Target, a glycosidase from Gammaproteobacteria: MKTKVLATLILAATLAGCAGNPANDTAAASAVSNSPVASCNLPDVAGSGPVRPPMYVTGTFSDGQWMHQEHRRMSYKGDGIYQVIMNNEAGPVNFQFASMGWKPQFTVSGRQLTVGQEGKLIRGGFMKDTRINFTDSGRYVWGFQVDAEGKPKLAAIAQCAE

Starting design, a minibinder of 93 residues: SISSKIKSQYYKAIQMLKDGDSIETIKELLEFADSDADDDADDDAFGEALKEIVLEVIADFLKQQGKDAKLVIEAFQKGKSTKVVFDVLEKIQ

The two are predicted to dock like this:
């Protein structure tokens, strides 16, 4: 019992190294936990939810500006939440969430969004795009939430761990 | 840059016309072009250039569809009411 306490004190100095590295865990948890809309571990659910047409992330992507591409098609996650996980490059993107027929289009109020932060989602349209800047290339969840009537509520984009 | 922003909006208008309901999209673009919504007097040249690009996109699309874009554009440029311009748009369908 005393030897285990001494080993714990030695491991406490080692654990101070673990405590000295909670920033990595905090950053990852912060990126995932800031909004349920941007959680990278939500399972798919049956049905299409309150937004009937398939929804896409569309914008100024290098592989096709303002196109509806299959790898940017969003899945329903329940509770009015729609998401797609995709890789994107560092740099600025202007975007909206939109159906193939562009009805509906959704954008962020103020037309800016910061990675890891919620934005208020509103009806979009021509010249109403949201700007976002990605500091790093990587794997990101792009998410929005609507209410039960399909009216826009929130959007968030966060980097996914691993 | 302003030129890059105009080009991006030009591409968006083309994709909306291609993939969306063309009449509803033209109405949305015409409402934008009729808008006085400038947030900043320093952006007047940008706003006017973008309005011209929007009208060009509409005209080119209608021409590609074999329709007389001139009637719609002339009604708009003469300051006809939104209802009149939209009625002309519906008639050339």
């Amino acid at each position: 019992m005393k030897t285990k306490v001494l080993a714990t004190l030695i491991l406490a100095a080692t654990l101070a190294g673990c405590a000295g590295n909670p920033a990595n865990d905090t950053a990852a948890a912060s990126a995932v936990s800031n909004s349920p809309v941007a959680s990278c571990n939500l399972p798919d659910v049956a049905g299409s939810g309150p937004v009937r047409p398939p929804m896409y992330v569309t914008g100024t992507f290098s592989d096709g500006q303002w196109m509806h591409q299959e790898h940017r098609r969003m899945s329903y996650k329940g509770d009015g939440i729609y998401q797609v996980i995709m890789n994107n490059e560092a740099g600025p993107v202007n975007f909206q969430f939109a159906s193939m027929g562009w009805k509906p289009q959704f954008t962020v109020s103020g037309r800016q969004l910061t990675v890891g932060q919620e934005g208020k989602l509103i009806r979009g349209g021509f010249m109403k795009d949201t700007r976002i800047n990605f500091t790093d290339s990587g794997r990101y969840v792009w998410g929005f939430q609507v209410d039960a009537e399909g009216k826009p509520k929130l959007a968030a984009i966060a980097q996914c761990a691993e | 840059s302003i030129s890059s922003k105009i080009k991006s909006q030009y591409y968006k208008a083309i994709q909306m016309l291609k993939d969306g309901d063309s009449i509803e999209t033209i109405k949305e673009l015409l409402e934008f072009a009729d808008s006085d919504a400038d947030d900043d007097a320093d952006d007047d040249a940008f706003g006017e250039a973008l309005k011209e690009i929007v009208l060009e996109v509409i005209a080119d699309f209608l021409k590609q569809q074999g329709k007389d874009a001139k009637l719609v554009i002339e009604a708009f440029q003469k300051g006809k009411s939104t209802k009149v311009v939209f009625d002309v748009l519906e008639k050339i369908q």

The site consists mostly of target loops, which present W66, W102, F126 and M127 alongside the charged K103 and D129. The binder's first helix lies against both tryptophans, and all three of its interface helices contact F126 and M127. All structures and binding outcomes here are computed predictions, and none is measured. Each candidate carries one or more replacements in the binder and is compared with the reference, the best design so far.

The first candidate changes Y to H at position 11 and D to S at position 21, and it ranks lower than the starting design. Binder Y11 only grazes target Q65 and W66, while D21, in a loop, just reaches target G101. The candidate cannot be placed reliably on the target, a result these faint contacts do not explain.

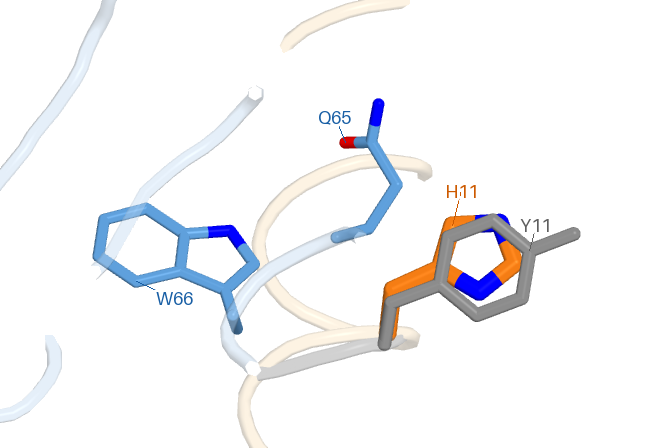
Y to H at position 11 is shown near target Q65 and W66, with the old side chain gray, the new one orange and target residues blue. Dashes in these pictures mark polar contacts in a single prediction; only those that persist from model to model count as bonds in the text.

Changing K to F at position 12 brings a large predicted loss. Binder K12 rests against target W66 and W102, hydrogen bonds to the G125 backbone and forms a salt bridge with D129. Phenylalanine could in principle pack against tryptophans, but it offers neither polar interaction, which may be why no dependable binding mode emerges.

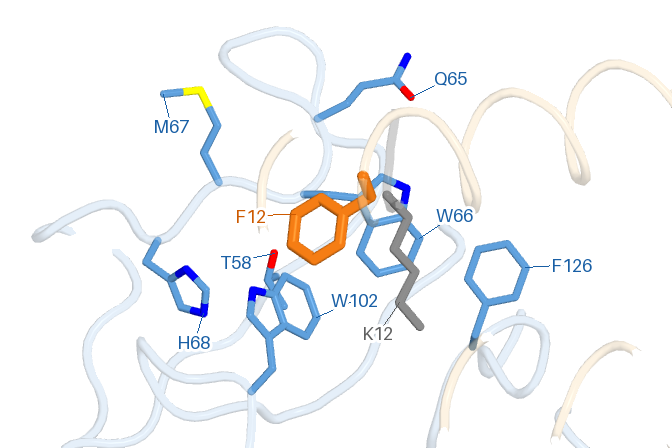
K to F at position 12 is overlaid on the reference pose, near target W66, W102 and F126.

With S to D at position 8, the ranking is essentially unchanged. Binder S8 hydrogen bonds to target W66, whereas the aspartate only brushes target T60, Q65, W66 and N94. The serine's bonding therefore seems dispensable, although the starting design remains the reference.

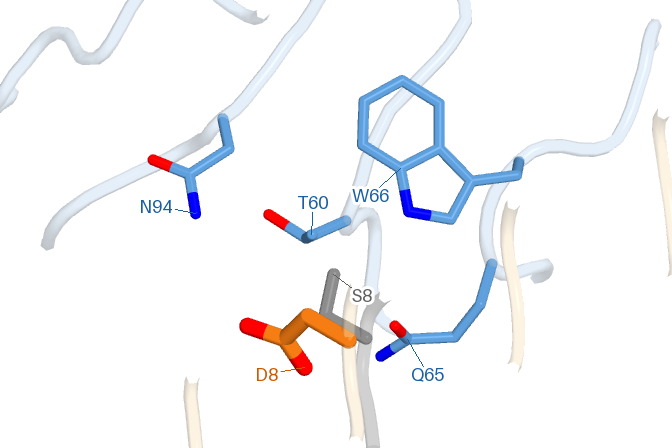
S to D at position 8 appears with target T60, Q65, W66 and N94.

Next come L to R at position 50 and V to F at position 54, and the modelled interface deteriorates sharply. In the binder's third helix, L50 contacts target M127 and V54 contacts target F126. The candidate has no clear docking position. A charge in this nonpolar patch could be responsible, as could crowding by the larger ring.

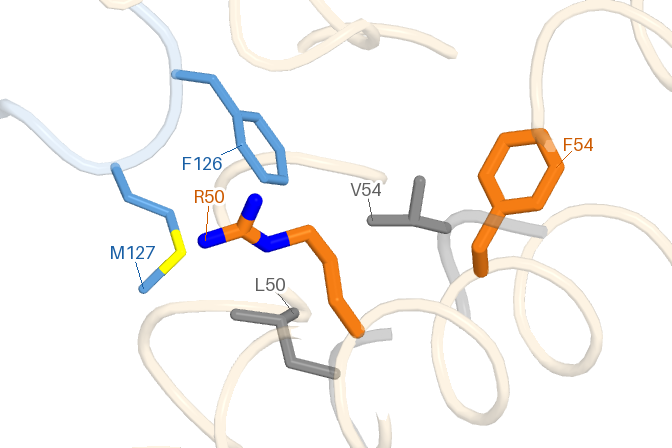
L to R at position 50 and V to F at position 54 are drawn with target F126 and M127.

A candidate combining E to K at position 28 with F to L at position 32 is far inferior by the score. On the second helix, binder E28 forms a salt bridge with target K103 and a hydrogen bond with the F126 backbone, while binder F32 covers target F126 and M127. Lysine reverses the charge and leucine offers less packing surface, so either may contribute to the uncertain placement that follows.

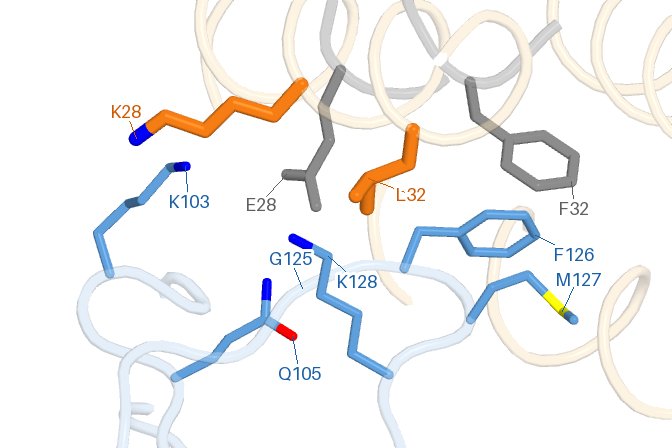
E to K at position 28 and F to L at position 32 are superimposed on the reference pose, beside target K103, F126 and M127.

On its own, E to R at position 28 is predicted to diminish binding. Arginine would put a positive charge near target K103 and cannot accept a backbone hydrogen bond as glutamate can. The bound arrangement is unresolved, but the result suggests that an acceptor suits this position.

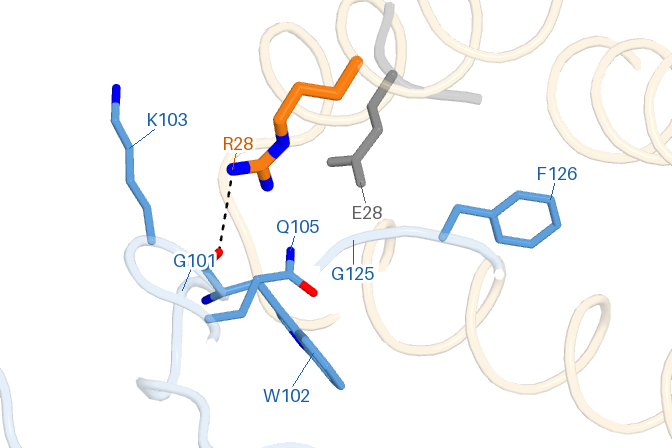
E to R at position 28 is shown with target K103, Q105 and F126.

The candidate with L to E at position 29 ranks much lower. Binder L29 is one of the nonpolar side chains surrounding target F126, and with glutamate there the complex is no longer well defined. Burying a carboxylate against an aromatic ring probably costs hydration without supplying a compensating partner.

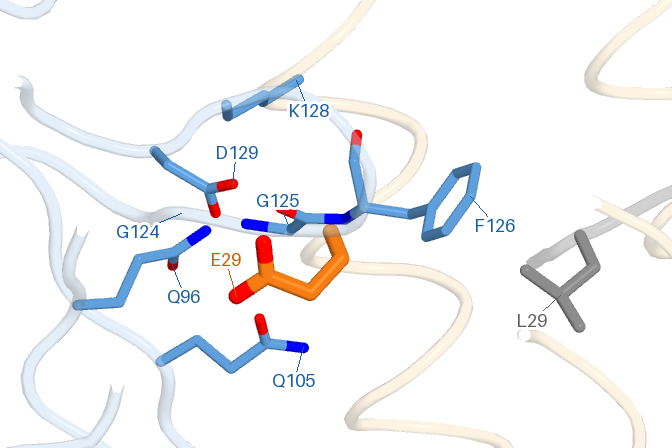
L to E at position 29 is overlaid on the reference pose, near target G125, F126 and D129.

Pairing M to E at position 16 with F to Y at position 32 gives a steep predicted loss. Binder M16 lies against target W102, and binder F32 against target F126 and M127. Both replacements bring polar groups into hydrophobic contacts, a plausible reason that no convincing complex forms, though their effects cannot be separated.

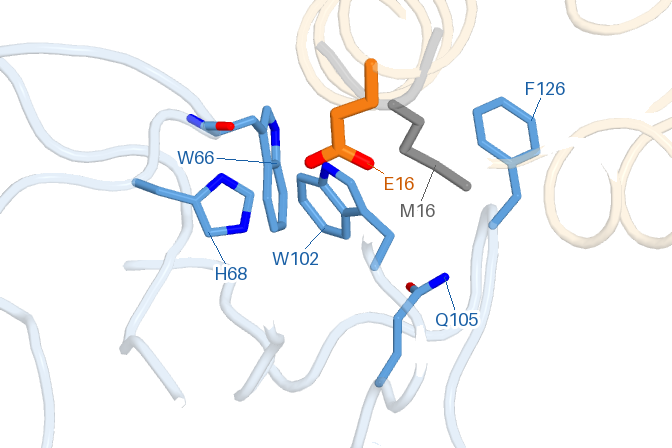
M to E at position 16 is laid onto the reference pose, with target W66, W102 and F126.

K to R at position 12 together with L to I at position 29 is predicted to diminish binding greatly. Both look conservative, keeping a positive charge for target D129 and a hydrocarbon for target F126. Yet the candidate finds no reliable orientation, which hints that side-chain shape matters at one or both positions.

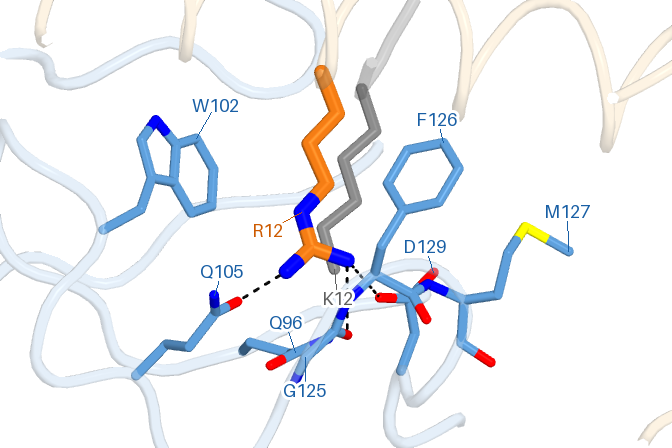
K to R at position 12 appears among target W102, G125, F126 and D129.

With K to Y at position 12 and D to I at position 19, the candidate ranks far below the reference. Its placement is uncertain, and tyrosine cannot reproduce the salt bridge to target D129. Binder D19 only skims target H68, M100, G101 and W102, so losing the lysine is the likelier cause, in line with the phenylalanine result.

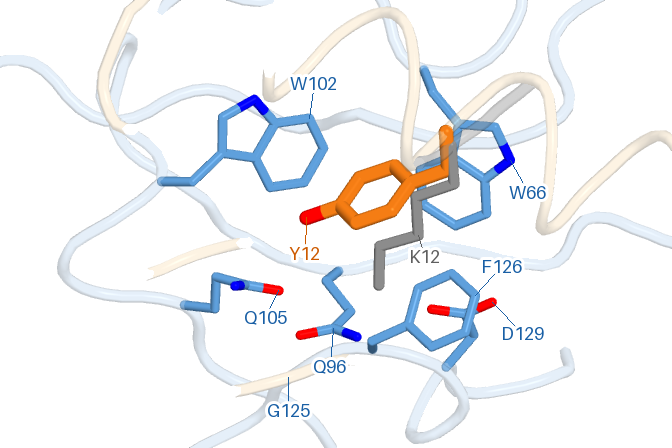
K to Y at position 12 is superimposed on the reference pose, near target W66, W102 and D129.

Changing Q to W at position 9 and D to V at position 19 makes the modelled interface deteriorate severely. Binder Q9 sits against target F126 and M127 and hydrogen bonds to the M127 backbone and to D129. Tryptophan may be too bulky for that niche, but there is no trustworthy geometry to inspect, and the valine could also contribute.

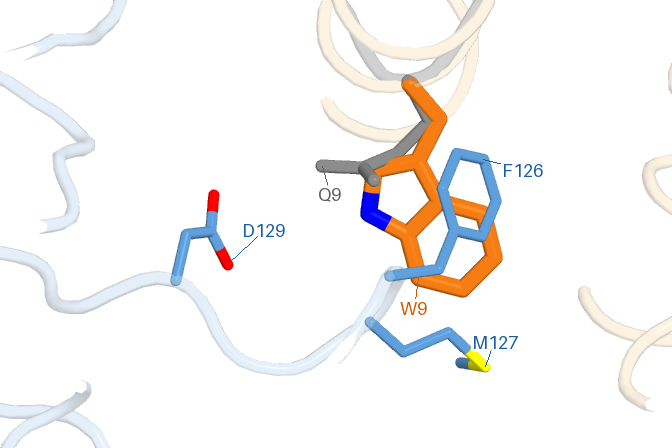
Q to W at position 9 is drawn with target F126, M127 and D129.

D to E at position 36 with L to M at position 50 yields a predicted gain. Binder position 36 is in a loop and has no persistent target contact with either side chain. Binder L50 contacts target M127, whereas the longer, flexible methionine reaches F126 as well. Elsewhere, binder Q9 trades its hydrogen bonds to target M127 and D129 for one to the F126 backbone, and binder K12 adds packing and a backbone hydrogen bond with that same residue. Fuller coverage of F126 is a plausible explanation, though neither replacement is tested alone. Both carry forward in the new reference.

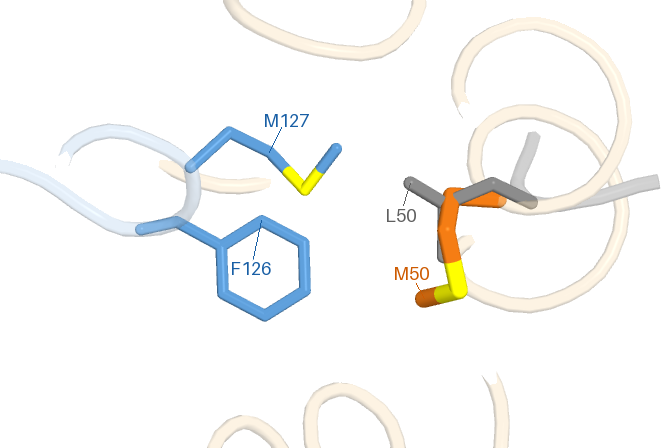
L to M at position 50 is shown with target F126 and M127.

Against this reference, K to G at position 12 plus E to M at position 28 is markedly inferior by the score. Glycine removes the side chain that links target W66, W102, G125, F126 and D129. Methionine gives up the hydrogen bonds that binder E28 now makes to target Q105 and the F126 backbone. Losing both sets of contacts probably explains why the candidate has no settled position.

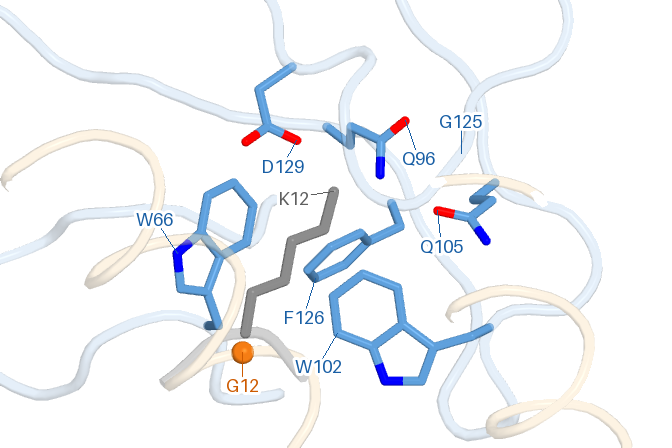
K to G at position 12 is overlaid on the reference pose, among target W66, W102, F126 and D129.

L to I at position 29, this time alone, produces a large predicted loss. Isoleucine branches closer to the backbone than leucine, which may spoil the fit against target F126 or strain the helix, and no clear binding mode remains. This replacement could thus account for the earlier paired result, leaving the effect of arginine at position 12 unknown.

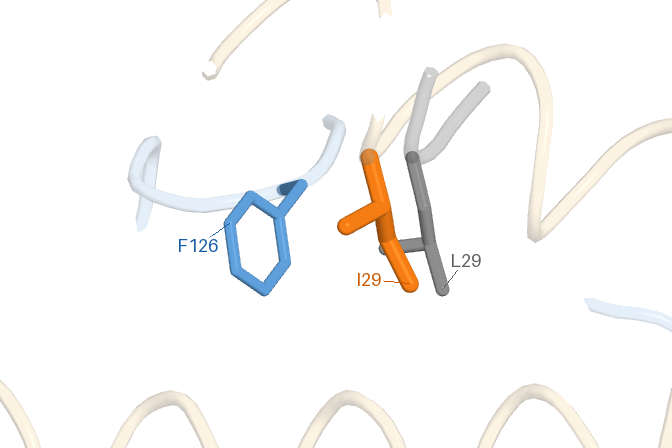
L to I at position 29 appears beside target F126.

The candidate carrying L to Y at position 29 and F to Y at position 32 ranks far lower. Both original side chains press against target F126, and binder F32 also meets target M127. The complex becomes poorly defined, perhaps because this cluster cannot accommodate extra bulk or buried hydroxyl groups.

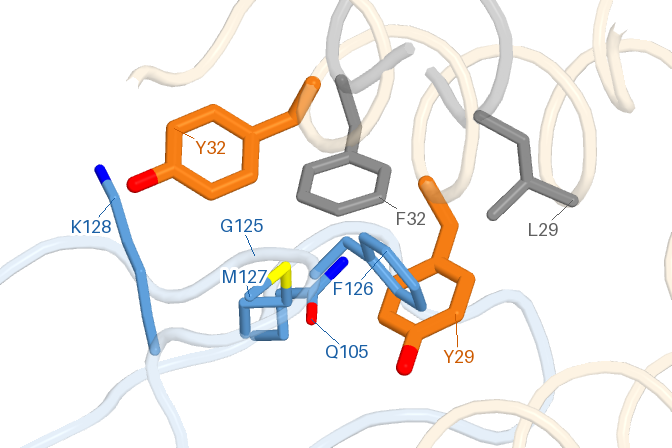
L to Y at position 29 and F to Y at position 32 are drawn near target Q105, F126 and M127.

After M to H at position 16, the modelled interface deteriorates greatly. Binder M16 offers target W102 a pliable, nonpolar surface. Histidine is more rigid and more polar, which may explain why the candidate cannot be docked with any certainty.

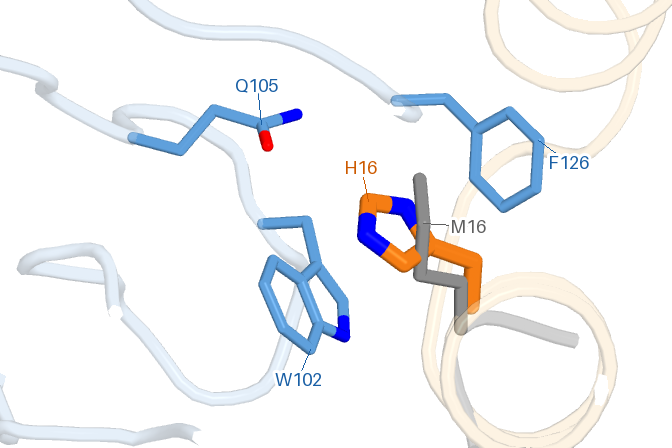
M to H at position 16 is shown with target W102, Q105 and F126.

D to Y at position 19 is predicted to boost binding. In the reference, binder D19 hydrogen bonds to target H68, while the tyrosine makes only light contact with target M100, G101 and W102. Binder Q9 regains its hydrogen bond to target D129, and the recently added contacts of binder Q9 and K12 with target F126 disappear. An aromatic ring may suit this edge of the site, but the contacts do not clearly explain the gain. This candidate becomes the reference.

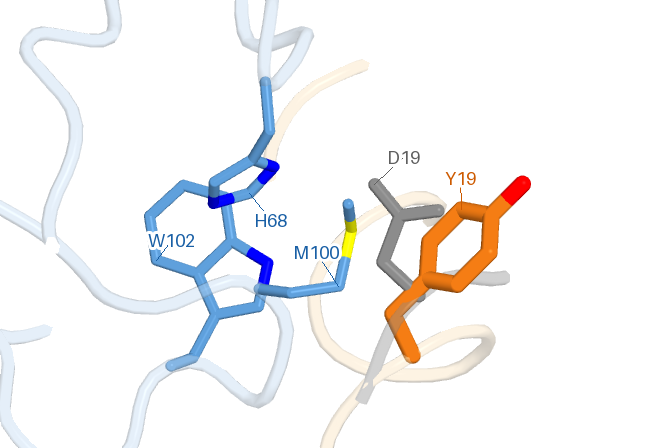
D to Y at position 19 appears with target H68, M100 and W102.

With M to K at position 16, the candidate is far inferior by the score. Binder M16 now touches both target W102 and F126. Lysine keeps only the W102 packing and, along with binder E28, gains a hydrogen bond to target Q105. Meanwhile, binder Q9 loses its packing against target F126, binder K12 its bond to target G125, and binder M50 its packing against target M127. The new polar contacts apparently fail to compensate, consistent with the glutamate and histidine candidates in suggesting a nonpolar preference here.

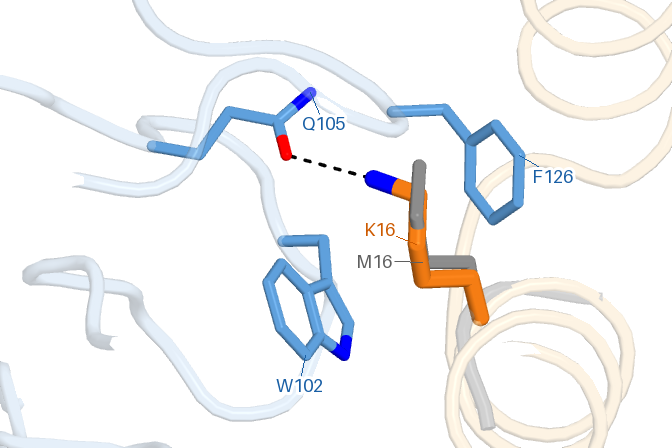
M to K at position 16 is drawn with target W102, Q105 and F126.

The best design overall combines D to Y at position 19, D to E at position 36 and L to M at position 50, and it ranks far higher than the start, with a confidently predicted interface.

Final design: SISSKIKSQYYKAIQMLKYGDSIETIKELLEFADSEADDDADDDAFGEAMKEIVLEVIADFLKQQGKDAKLVIEAFQKGKSTKVVFDVLEKIQ

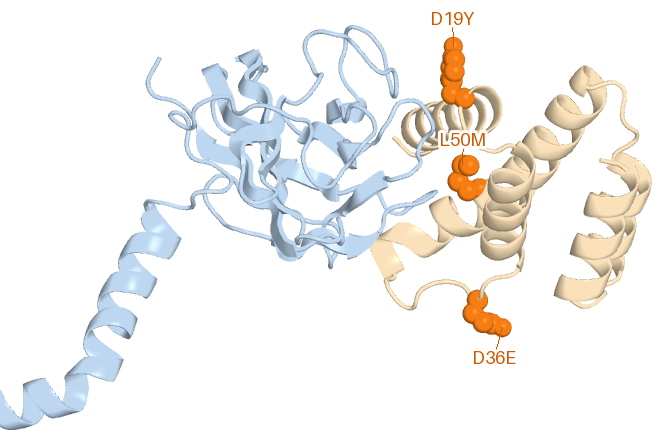
The whole final complex shows the target in pale blue and the binder in pale orange, with side chains that differ from the start as orange spheres.

The predictions favor a binder that encloses target F126 and M127 in closely fitting nonpolar side chains, here A13, M16, L29, F32, F46, M50 and V54. The clearest evidence is for leucine at position 29 and methionine at position 16, which also covers target W102. Support for F32, M50 and V54 comes only from contacts and paired replacements, and A13 and F46 are untested.

Around that core, the predictions favor lysine at binder position 12, to lie along target W66 and W102 and pair with D129, and glutamate at position 28, to bond with the target F126 backbone. In the final model, binder Q9 also bonds to target D129, binder Q15 contacts both tryptophans, and binder E24 supplies the salt bridge to target K103. The rim allows more freedom, with aspartate tolerated at position 8 and tyrosine preferred over aspartate at position 19. The changes to avoid, by these predictions, are putting charged or polar groups into the hydrophobic contacts, altering the branching at position 29, placing an aromatic ring at position 12 and making position 28 positive.